The starting design is an 86-residue helical minibinder set against the galactose-specific IIA component of a bacterial PTS system. The complexes are models, and every binding outcome is predicted from them rather than measured.

Target: MIAFDTLFTKDRIYISNKTNQEDIFREVYQDLLKQNCVTKDFLRNLCERERIYPTGIDLTPVDSSLPNIAIPHTESQFVKTSGIVPIKLNHPVYFYNMIHPKEELPVSFLFMILNQDGQEQTGLLASIMDFINSCDKDELAAFLQMKDTEDLFNFLKNNFKGVIAND

Starting binder: MEEEEEIIKYVRRLRRAFADRDEEAVKEALDYLRRRFGSVHPEFIELVEDAAEEGFKRREEEGDLSAVIDIFLVIEKFAKIFLRRQ

Most contact comes from the binder's helix 4. Its I71, L73, V74, F78 and I81 lie on a largely nonpolar target surface that includes P61, V62, M98, L125 and M129. Binder D70 hydrogen-bonds to target H73 and Q121, and binder K77 forms a salt bridge with target D130. From helix 3, binder L47 and R58 rest on target I99 and Y53, respectively.

Each mutant is built on the best design so far, called the reference, and compared with it. Mutations are always in the binder.

Q: Binder L73, in helix 4, packs against target T122, L125 and A126. What is the predicted verdict on L73F?

A: Unfavorable, with weaker binding expected. Phenylalanine keeps L125 and A126 but loses T122. Its rigid ring may be too bulky to sit well against this target helix.

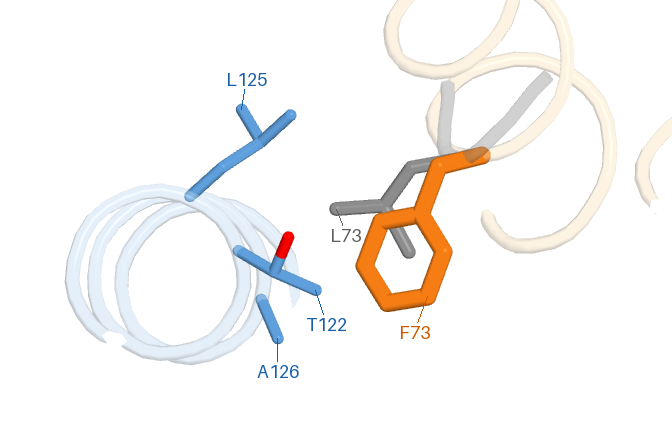
L73F beside target T122, L125 and A126, with the old side chain gray, the new one orange and target residues blue. Only one of the repeated predictions is pictured each time, with dashes for its possible hydrogen bonds; the text goes by what most predictions agree on, which may be fewer bonds.

Q: Binder F82, in helix 4, has no steady target contact. Is F82V good or bad news?

A: Neither, in the prediction. Valine packs on target P61, but this small nonpolar contact apparently adds little.

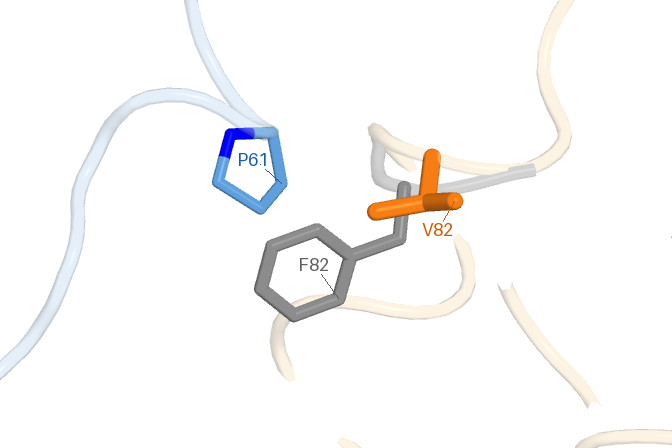
F82V near target P61, with the old binder laid onto the new pose.

Q: Binder R16, in helix 1, hydrogen-bonds to the backbone of target N166. What is the net effect of R16Y?

A: No net effect is predicted. Tyrosine finds no steady partner, while binder F78 picks up target I132. The lost bond, near the end of the target chain, seems dispensable.

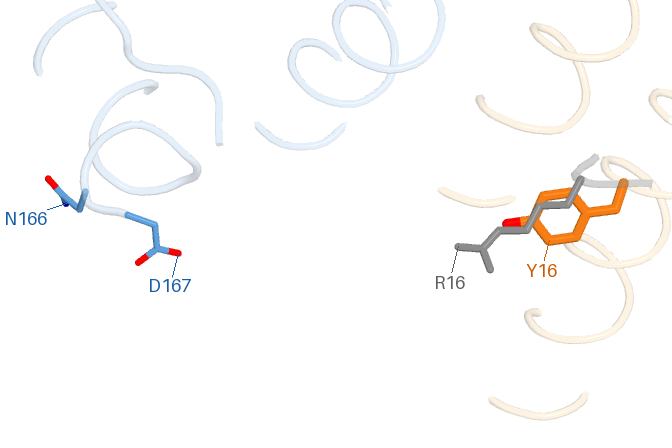
R16Y near target N166 and D167.

Q: Binder R85, in helix 4, only grazes target P61. Which way does R85W shift affinity?

A: Predicted affinity stays about level. Tryptophan makes no lasting contact, so its large ring probably goes unused. Binder F78 again reaches target I132.

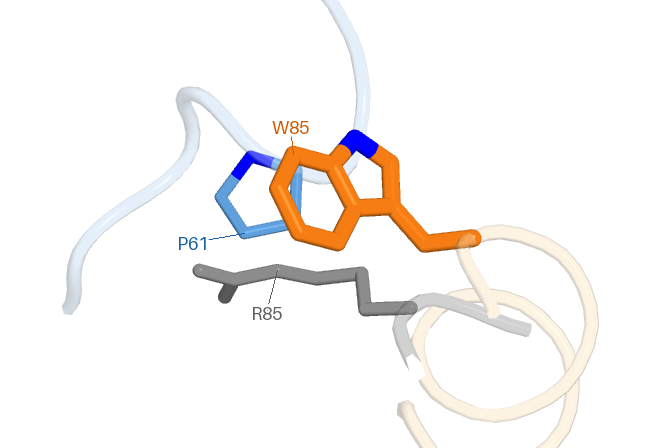
R85W near target P61.

Q: Does R16K, which shortens the binder side chain bonded to target N166, compromise binding or help it?

A: Modelled binding is much as before. Lysine keeps the charge but loses the bond, again suggesting it matters little. Elsewhere, binder I71 packs on target I99, and binder K77 on target D130.

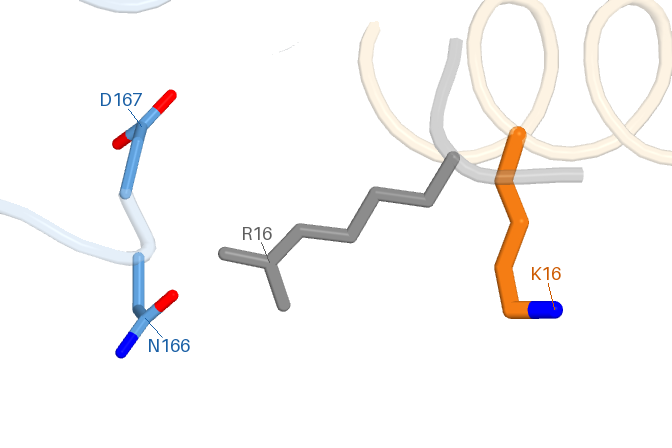
R16K near target N166 and D167.

Q: What is the verdict on F82H, which puts a more polar ring where binder F82 has no steady partner?

A: Indifferent, with no real change predicted. Histidine meets target P61, as valine did, and binder K77 packs on target D130. Position 82 looks tolerant.

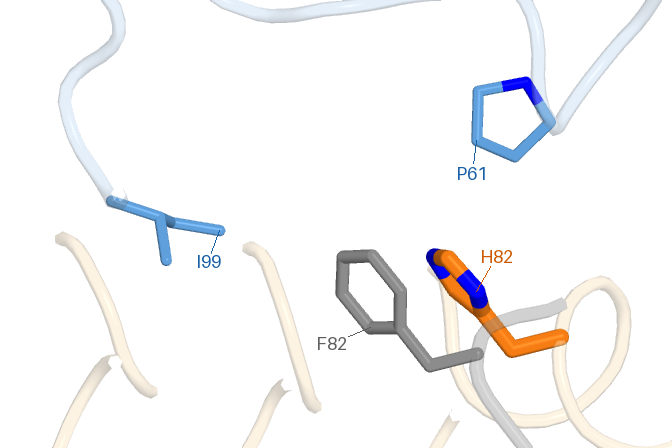
F82H near target P61 and I99.

Q: Binder I71, in helix 4, rests on target M98. May I ask what sort of news I71Y brings?

A: Bad news for predicted binding. Tyrosine keeps M98, adds packing on target I99 and hydrogen-bonds to its backbone, so the contacts do not explain the loss. Perhaps the ring crowds a spot suited to a smaller side chain.

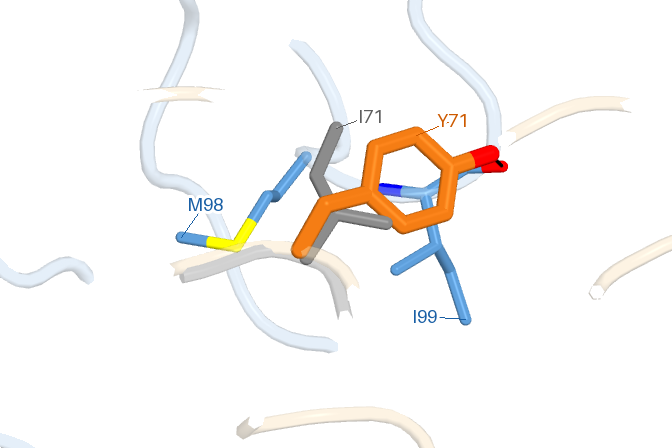
I71Y beside target M98 and I99.

Q: In helix 1, binder R15 brushes target T122, N166 and D167, and R16 bonds to N166. What is the net effect of R15M+R16L?

A: Essentially none is predicted. Neither nonpolar replacement holds a target contact, which suggests these arginines contribute little. The starting design remains the reference.

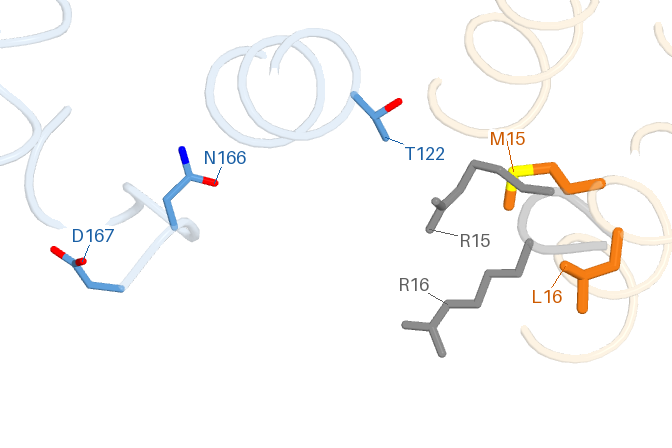
R15M+R16L near target T122, N166 and D167.

Q: In helix 4, binder D64 forms a salt bridge with target R49 but lies near the like-charged target E75, while L73 packs on target T122, L125 and A126. In which direction does D64A+L73T move affinity?

A: Upward, by prediction, and this mutant becomes the reference. A64 gives up the salt bridge, packs on target Y53 and bonds to it through the binder backbone. T73 keeps L125 and A126. Binder E61 also gains a hydrogen bond to Y53, and binder K77 packs on target D130.

Relief of charge repulsion and a closer fit around Y53 could explain the gain, but neither mutation is tested alone. Threonine loses T122 just as phenylalanine did, so losing that contact need not sink a design.

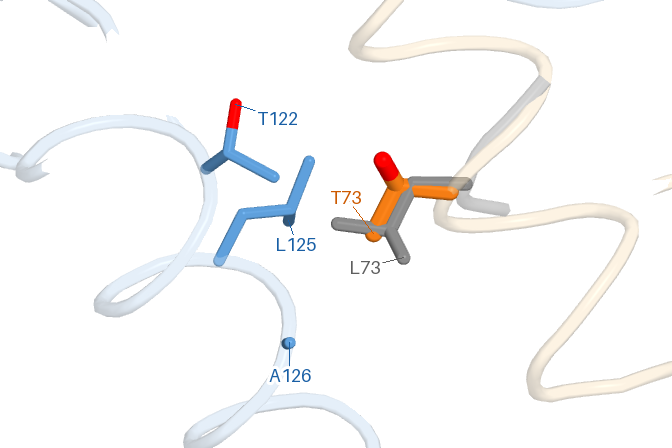
L73T beside target T122, L125 and A126.

Q: Binder E61, in the loop before helix 4, now hydrogen-bonds to target Y53. Tell me how binding fares with E61N.

A: It is predicted to hold steady. Asparagine preserves the bond, so the charge seems unnecessary. Binder D50 and E54 gain contacts with target H100 and P101, respectively, perhaps offsetting losses between binder R58, A64 and F78 and target I52, Y53 and L59.

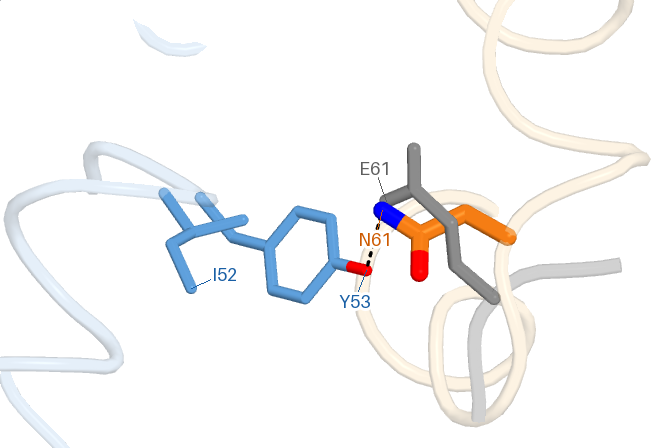
E61N near target I52 and Y53.

Q: Binder E61 bonds to target Y53, and F78, in helix 4, packs on target L59, V62, M129 and N133. What is the verdict on E61L+F78L?

A: Unfavorable: modelled binding weakens. L61 cannot hydrogen-bond through its side chain and scarcely reaches Y53. The smaller L78 retains only M129, and binder R85 leaves target P61. Either the lost bond or the thinner packing could be responsible, or both.

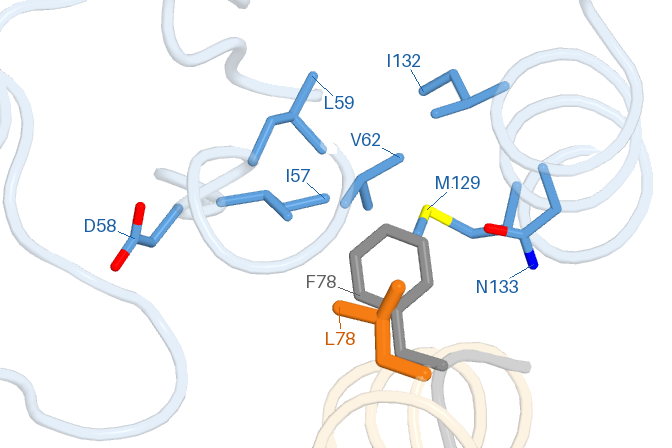
F78L amid target residues including L59, V62, M129 and N133.

Q: In the current reference, binder R85 packs on target P61. Is R85S welcome or unwelcome news?

A: Neither, as predicted binding hardly moves. The short serine loses P61, while binder R58 packs on target I52. Position 85 appears peripheral.

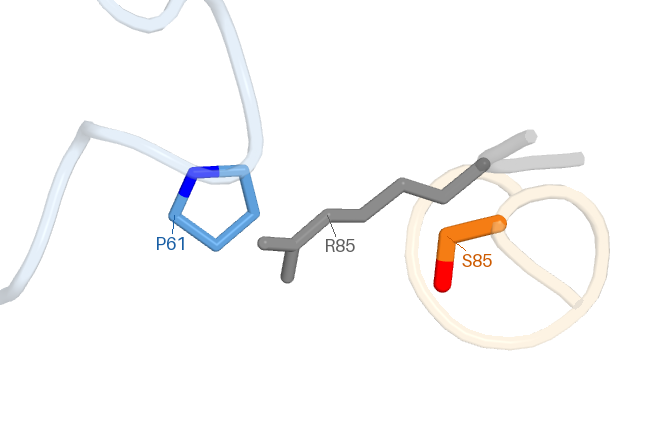
R85S near target P61.

Q: Binder E54, in helix 3, makes no steady target contact. What is the net effect of E54V?

A: A net gain in predicted binding, so the mutation is carried forward. Valine packs on target P101, and a compact nonpolar group plausibly suits the proline ring better than a charged one. Binder D50 also bonds to and packs on target H100, and binder R15 pairs with target D167. The gain comes despite binder F78 losing target L59, V62 and N133.

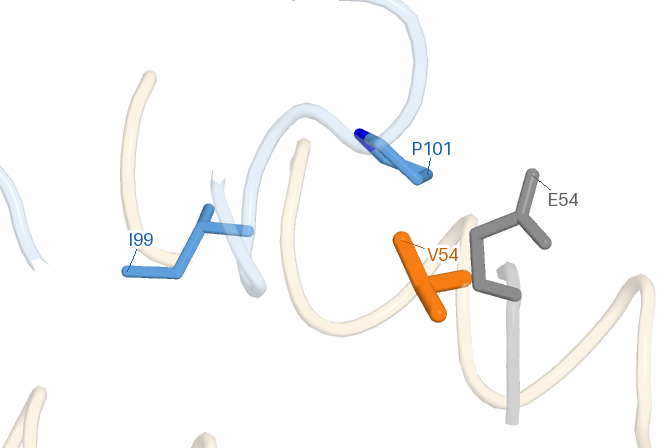
E54V near target I99 and P101.

Q: Binder H41 sits in a loop with no steady target contact. Which way does H41L shift affinity?

A: Predicted affinity rises, making this mutant the reference. Leucine has no steady target contact either, and binder F78 loses target I57, so the contacts offer no explanation. An effect on the binder's own fold is possible.

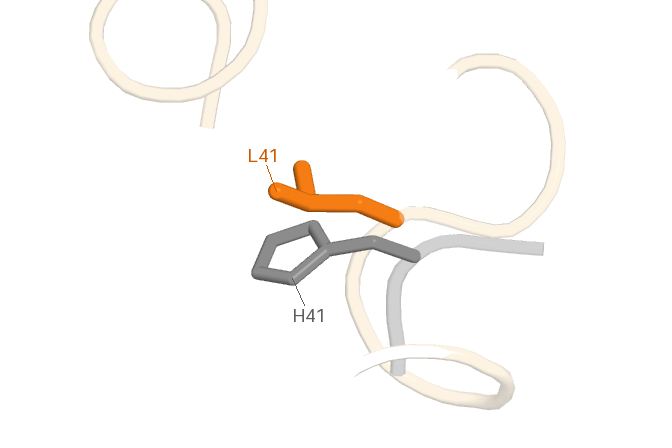
H41L, with no target residue close enough to draw.

Q: Binder R34, in helix 2, has no steady target partner, while I81, in helix 4, packs on target V62 and N133. Does R34K+I81V help or compromise binding?

A: Neither is predicted. K34 stays clear of the target. V81 keeps V62 and trades N133 for P61, while binder F78 regains V62. Both swaps conserve the chemistry, which may be why so little changes.

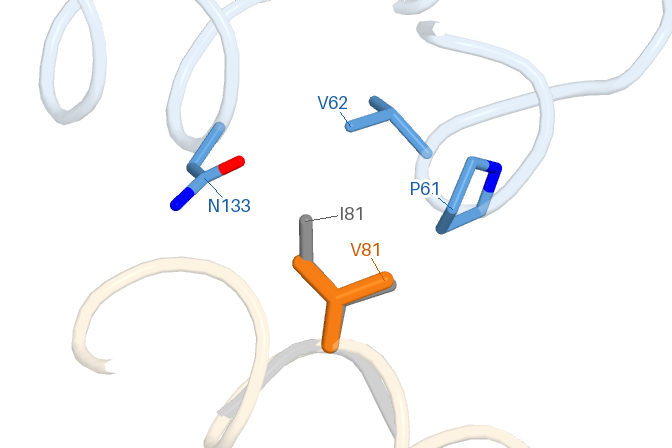
I81V beside target P61, V62 and N133.

Q: Binder R85 now hydrogen-bonds to the backbone of target P61. What is the verdict on R85K?

A: Indifferent, with similar binding expected. Lysine makes the same bond, although the tryptophan and serine mutants suggest that contact here is optional.

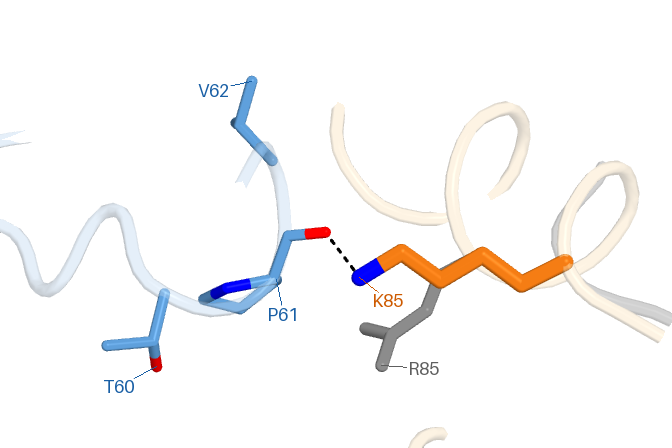
R85K near target T60, P61 and V62.

Q: Binder E43, in helix 3, has no steady target contact. What news does E43G bring?

A: Neither good nor bad for predicted binding. Glycine also makes no contact. It can destabilize helices, but no such cost is evident here.

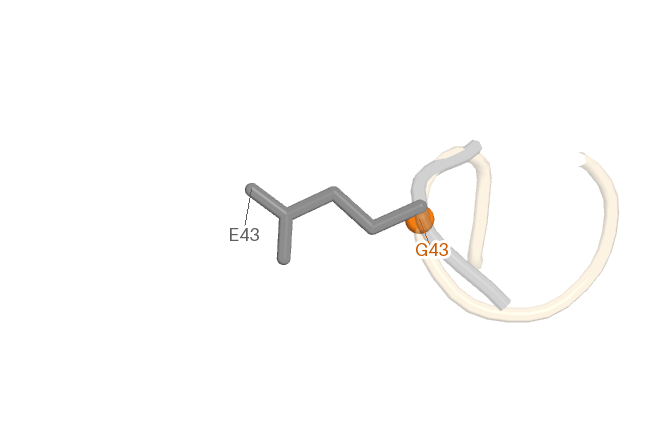
E43G, with no target residue close enough to draw.

The best design carries H41L+E54V+D64A+L73T. Its predicted binding is far better than that of the starting design, and its interface is modelled with confidence.

Final binder: MEEEEEIIKYVRRLRRAFADRDEEAVKEALDYLRRRFGSVLPEFIELVEDAAEVGFKRREEEGALSAVIDIFTVIEKFAKIFLRRQ

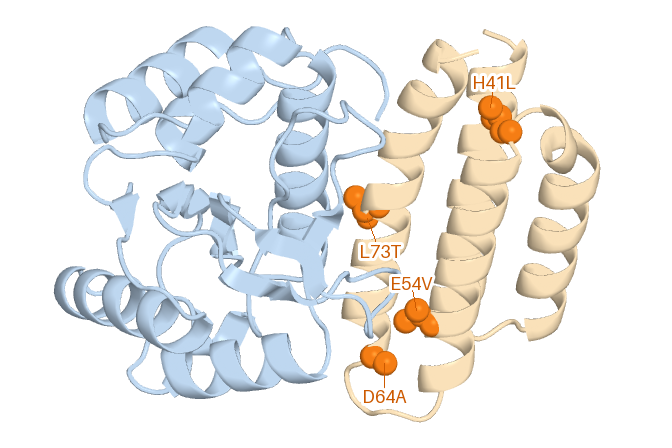
The final complex, with the target pale blue, the binder pale orange and side chains that differ from the start as orange spheres.

For this target, the predictions favor a helix with a nonpolar face. Binder I71, V74 and I75 cover target M98, I99, L125 and M129, while F78 and I81 extend the patch to target P61 and V62. Binder D70 pairs with target R49 and bonds to H73 and Q121, and binder K77 pairs with target D130. D70, V74, I75 and K77 are never mutated, so their importance is inferred from contacts alone.

Around this core, the models favor a compact nonpolar residue at binder 54 against target P101, and alanine at 64, against target Y53, together with threonine at 73. Glutamate or asparagine at 61 can supply a hydrogen bond to Y53. Leucine at 41 is favored for reasons the interface does not reveal, while positions 15, 16, 43, 82 and 85 tolerate the changes tried.

The predictions argue against tyrosine at 71, phenylalanine at 73, and leucines at 61 and 78 together. They appear to reward side chains that fit this surface more than those that simply touch more of it.